Fitting a minibinder to a basic surface on a GIY-YIG domain

A surface rich in arginine and lysine poses an awkward chemical problem. Its charged groups are mobile and well solvated, so a binder must repay the cost of displacing water with salt bridges, hydrogen bonds or close packing. The target here, a GIY-YIG domain-containing protein from candidate-phyla bacteria, presents such a surface, interspersed with threonine, serine and a few nonpolar residues. Every structure and effect described here rests on a computed assessment of the interface, not on measurement.

The target sequence is: METLDVSVASIATIINKFYVYVLFSYKDKGLYIGYTTDLKKRLIAHVKGQVTSTRLRRPFKLIHYEYFISKVDAKAREKFLKSGFGRKQLKQALKRTLLKEN

The starting minibinder, 78 residues long, is: MNRFSEAYEELLDLIDKHKFGFVDEEFKDDFYAFAKRNFPELSFVDDLKSFDADDDDDKDQFDKLSGAIVDLIERRAQ

Backbone model:
């Protein structure tokens, strides 16, 4: 018997959403890398100036995000992208996007 | 220069330190230290320390309280 291996743990994982996202600041031409479980709500907060760390760096554009079903994986990814090597990799992956925004 | 203008310059330096994205816990700790240094008379400043930077509801509360401090600075730095 072939079954879809949908377990209670798999269902619980489907309802858990973990995002790592990248904003481009038009004010300073830098990036912001963040983590959230509710991407839409968090992006709205950035736009409205309700996120203290980015309030003075507005306006932003969302240029990239990644979805994870594991919080540990999402946090590890966020930490990697904030490193010097990870940031270089990200800029290479988004090179056409970043050329257009400059 | 008044205390709010001085606080505003410190705030700009703090934001510049974090503009390439640090983990949210580092920003929280730096902002708490900044607020405690400049506004120890505000009773809610100590609450900033208690928030979990990885919890979305706590992030919202942190942003509300820290935003009130930034509002105060911006209004009074003129």
């Amino acid at each position: 018997m072939e079954t879809l291996d949908v377990s209670v743990a798999s269902i619980a994982t489907i309802i858990n959403k973990f995002y790592v996202y990248v904003l481009f600041s038009y004010k300073d031409k830098g990036l912001y890398i963040g983590y959230t479980t509710d991407l839409k709500k968090r992006l709205i907060a950035h736009v409205k100036g309700q996120v203290t760390s980015t309030r003075l760096r507005r306006p932003f554009k969302l240029i990239h995000y990644e979805y994870f079903i594991s919080k540990v994986d999402a946090k590890a990814r966020e930490k990697f992208l904030k490193s010097g090597f990870g940031r270089k990799q990200l800029k290479q992956a988004l090179k056409r996007t970043l050329l257009k925004e400059n | 220069m008044n205390r709010f203008s001085e606080a505003y310059e410190e705030l700009l330096d703090l934001i510049d330190k974090h503009k390439f994205g640090f983990v949210d816990e580092e920003f929280k700790d730096d902002f708490y230290a900044f607020a405690k240094r400049n506004f120890p008379e505000l009773s809610f400043v100590d609450d900033l320390k208690s928030f979990d930077a990885d919890d979305d509801d706590d992030k919202d509360q942190f942003d509300k309280l820290s935003g009130a401090i930034v509002d105060l600075i911006e209004r009074r730095a003129q």

In the starting model, the binder's fourth helix runs from target Y35 and T37 past R42 to T52 and R55. Nonpolar side chains from its first two helices meet target T52, S53, L56 and R57. Each round edits the parent, meaning the best design so far, and is judged against it.

In round 1, L11A ranks worse. The leucine, in the binder's first helix, rests against target L56, whereas alanine keeps no stable contact. Binder I15 now reaches L56, but apparently does not make up for the lost nonpolar surface.

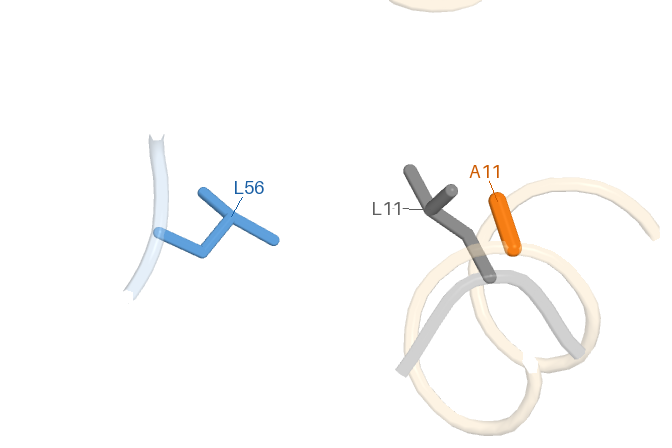
L11A beside target L56, with the old side chain in gray, the new one in orange and the target residue in blue. These views use one predicted model apiece and draw its polar contacts as dashes; the text follows the consensus of the predictions, so the two can differ.

Round 2 tries V70R, and the predicted effect is strongly negative. This fourth-helix valine lies against target R55, and with arginine there the binder cannot be placed reliably. Crowding and repulsion between the two arginines are plausible causes.

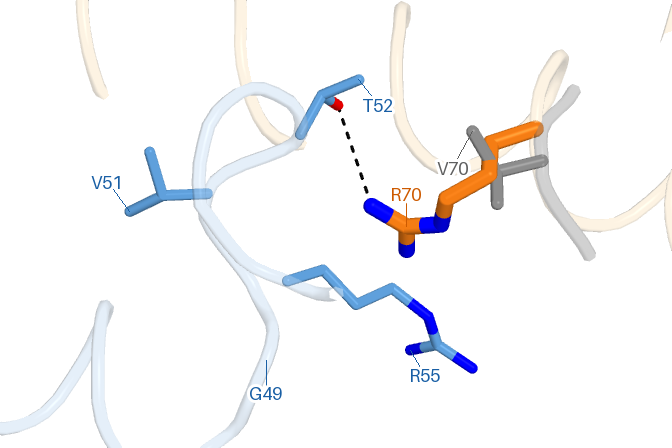
V70R with target V51, T52 and R55.

K59R, in round 3, is predicted to be tolerated, with no clear gain, so the parent stays. Both side chains reach from the fourth helix to hydrogen-bond with the backbone of target Y35, near the like charge of target R42. Arginine also packs against R42, without evident benefit in this design.

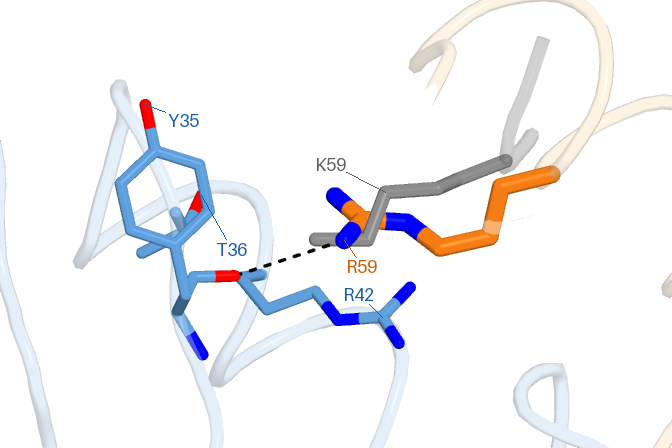
K59R with target Y35, T36 and R42.

With E74Y in round 4, the modelled interaction gets weaker. The glutamate, late in the fourth helix, forms a salt bridge with target R55. The neutral tyrosine finds no lasting partner, which suggests that the charge pair is useful.

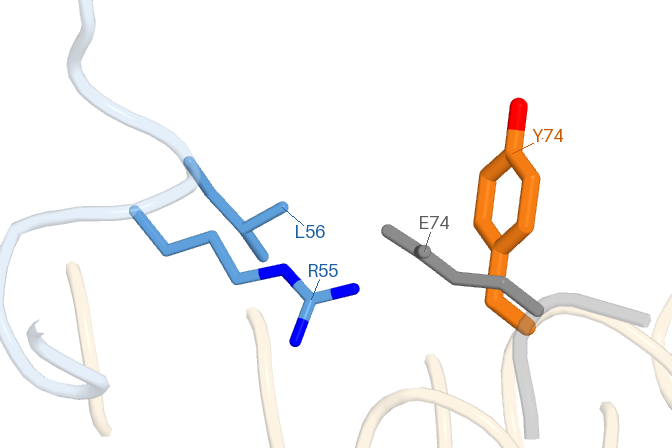
E74Y near target R55 and L56.

Round 5 combines H18N, F27N and D56T, and comes out far behind in the prediction. In the parent, binder H18 grazes target R57, binder F27 covers target T52 and S53, and binder D56 hydrogen-bonds to the side chain and backbone of target T37. The variant has no dependable binding geometry. Losing the aromatic ring could be costly, but the three effects cannot be separated.

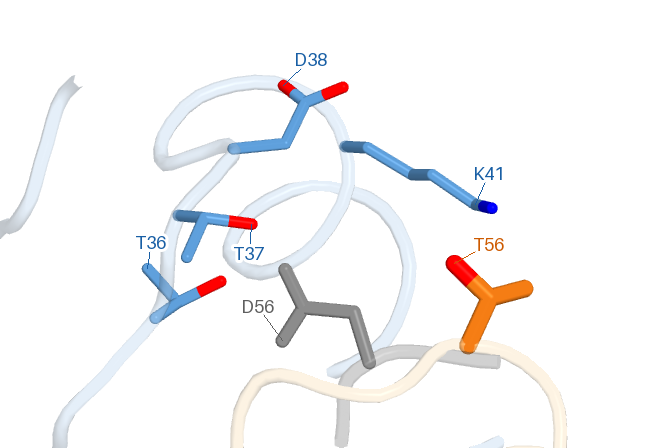
D56T with target T36, T37, D38 and K41, the variant superimposed on the parent's pose.

The charge reversal K59E ranks worse in round 6. Glutamate turns the like-charge encounter with target R42 into a salt bridge, but gives up the hydrogen bond to the target Y35 backbone. The bond between the binder F22 backbone and target K82 also disappears. A hydrogen-bond donor that reaches Y35 seems to be worth more here than a complementary charge.

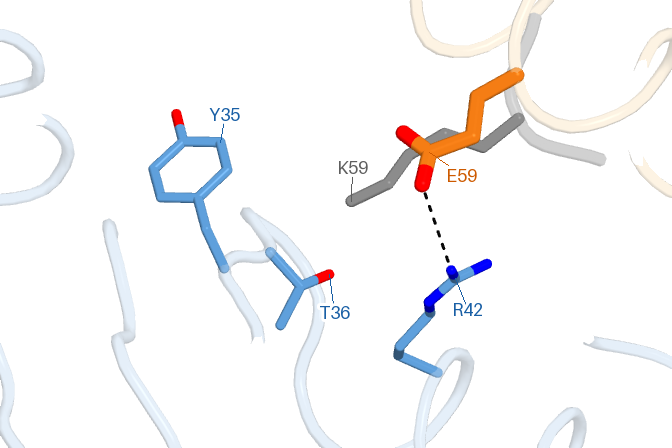
K59E with target Y35, T36 and R42.

Round 7 makes the loop edit F22S, which ranks level with the parent and is not kept. Phenylalanine bonds to target K82 through its backbone, while serine only skims target Y32, I33 and K82. Elsewhere, binder I15 trades target S53 for L56, and the binder G67 backbone gains a hydrogen bond to target R55. The ring appears dispensable.

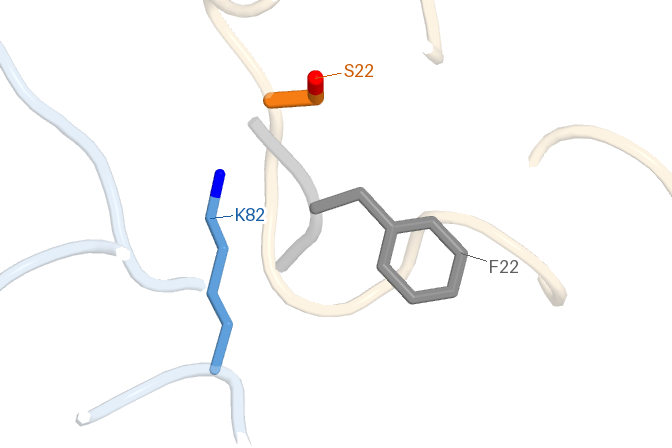
F22S beside target K82, with the parent overlaid on the new pose.

In round 8, K19Y is predicted to be damaging. The lysine, at the end of the first helix, lies against target D28 and R57 and bonds to R57 through its own backbone. Tyrosine retains the packing and adds contact with target G30, including a hydrogen bond to its backbone, but the bond to R57 is lost. The contacts alone do not show why this exchange is unfavorable.

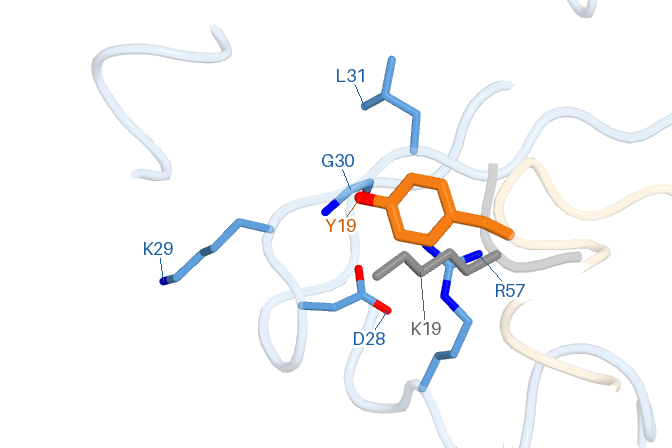
K19Y among target D28, G30 and R57.

V23S comes out ahead in the prediction in round 9, and the variant becomes the parent. Either residue at this loop position only brushes target K82. The backbone hydrogen bonds from binder K19 to target R57 and from binder F22 to target K82 vanish, as does the close approach of binder K59 to target R42. A polar residue may suit the loop, or repulsion may ease, but the contacts offer no clear explanation.

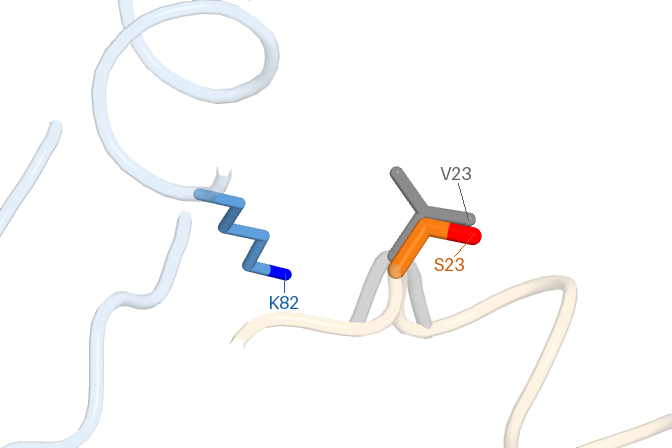
V23S beside target K82.

Round 10 introduces S66F, which ranks far worse. The serine, in the fourth helix, sits against target T52 and hydrogen-bonds to it. With phenylalanine the prediction settles on no trustworthy arrangement, probably because the ring cannot fit where the chains approach so closely.

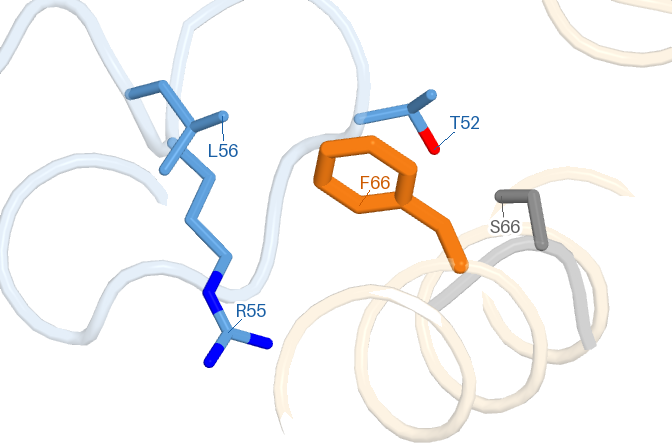
S66F with target T52, R55 and L56.

For S66M in round 11, the predicted effect is strongly negative. Methionine still touches target T52, but the serine's hydrogen bond is gone, along with the bond from binder D63 to the T52 backbone. Contacts gained by binder I15 with target L56 and by binder F22 with target K82 do not compensate. Even flexible bulk seems to disturb the fit.

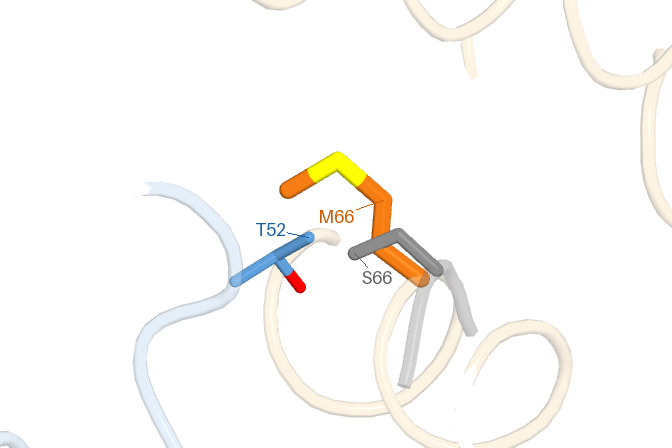
S66M against target T52.

Round 12 brings together L12N, A53M and D56E, and the modelled interaction gets stronger, so all three are carried forward. Binder position 12 remains at the fringe of target L56, and loop position 53 has no persistent contact before or after. The longer E56 keeps the hydrogen bond to the target T37 backbone, while its other bonding and packing shift from T37 to T36. Binder K59 also returns to the vicinity of target R42. D56E changes the interface most visibly, but cannot be credited on its own.

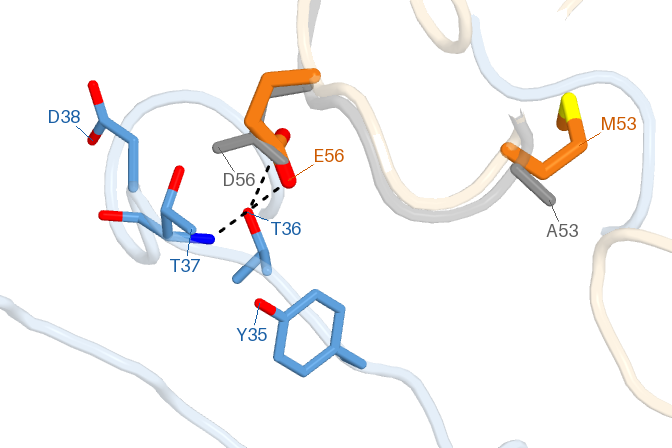
D56E and A53M with target Y35, T36, T37 and D38.

In round 13, the combination of E56D, D63P and S66F is predicted to be severely damaging, and no reliable complex emerges. All three positions normally make hydrogen bonds from the fourth helix, with binder D63 linking target R42 to the backbone of target T52. Proline removes that carboxylate and may distort the helix. However, S66F alone has a similar effect in round 10, so the cost of the other edits is unknown.

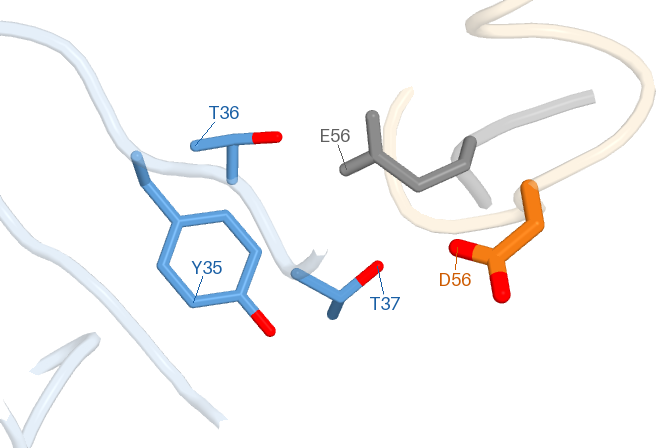
E56D with target Y35, T36 and T37, the variant superimposed on the parent's pose.

Round 14 returns to K59R, which ranks better and joins the parent. As in round 3, arginine preserves the hydrogen bond to the target Y35 backbone and adds packing against target R42. Flat guanidinium groups can stack despite their shared charge, which may help here. The local contacts do not explain why the two rounds differ, so the benefit may depend on the edits adopted in between.

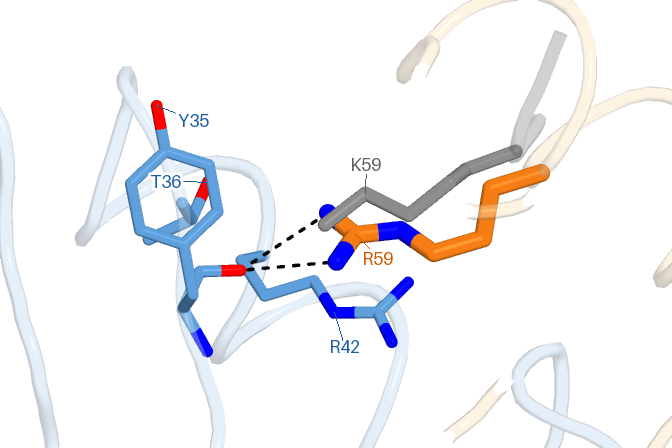
K59R beside target Y35, T36 and R42.

S66A leaves the ranking essentially unchanged in round 15 and is not adopted. Alanine stays against target T52 without hydrogen-bonding to it, while binder D63 gains a bond to T52 and loses its salt bridge with target R42. Set beside the phenylalanine and methionine variants, this implies that small size matters more than the hydroxyl.

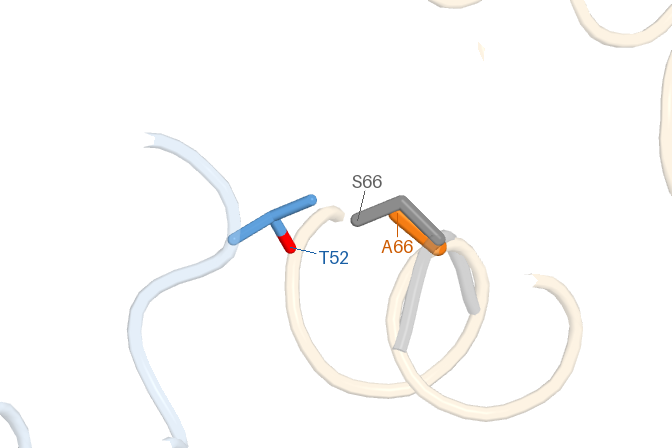
S66A against target T52.

In round 16, D63V comes out far behind in the prediction. The aspartate pairs with target R42, lies against target V51 and hydrogen-bonds with target T52. Valine has no polar side chain to offer, and the binder adopts a different pose in which V63 meets I15 of the target. The aspartate therefore probably helps to fix the binder's position.

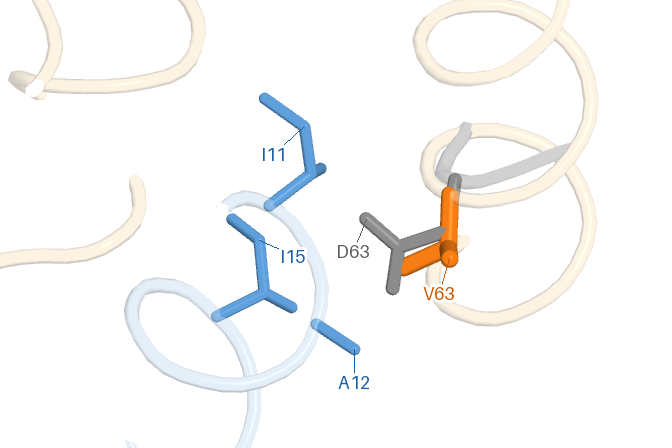
D63V with target I11, A12 and I15, the parent overlaid on the new pose.

The best design overall is the one from round 14, carrying L12N, V23S, A53M, D56E and K59R. It ranks far better than the starting design, and its interface is predicted with confidence.

Its sequence is: MNRFSEAYEELNDLIDKHKFGFSDEEFKDDFYAFAKRNFPELSFVDDLKSFDMDDEDDRDQFDKLSGAIVDLIERRAQ

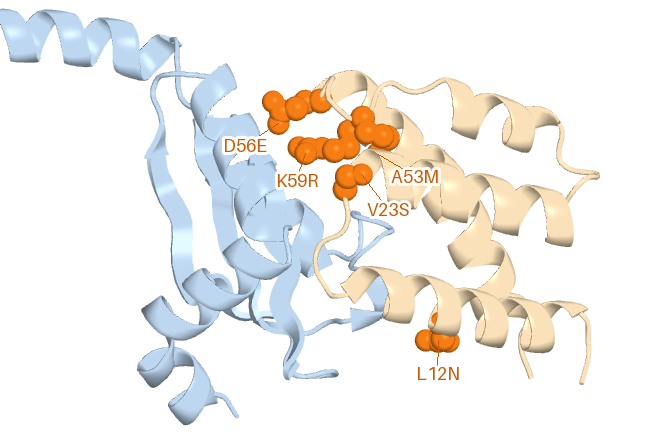
The whole final complex, with the target in pale blue, the binder in pale orange and the side chains that differ from the start as orange spheres.

Against this target, the predictions favor a binder whose fourth helix supplies well-placed polar groups. Binder position 56 carries an acid, glutamate in the best design, bonded to target T36 and T37. Position 59 suits a long hydrogen-bond donor for the target Y35 backbone, with arginine preferred in the final setting. Aspartate at 63 links target R42 and T52, and position 66 needs a small residue, serine or alanine. Around target R55, the favored arrangement is a compact valine at 70 with acids at 71 and 74. Binder L11, I15, F27 and F31 add nonpolar cover over target T52, S53, L56 and R57, although only L11 is tested alone.

The predictions disfavor bulk at binder position 66, arginine at 70, loss of the acid at 63 or 74, trimming of L11 and tyrosine at 19. They also caution against adding negative charge merely because the target is basic: at position 59, a salt bridge gained at the expense of a hydrogen bond to the target backbone leaves the modelled interaction weaker.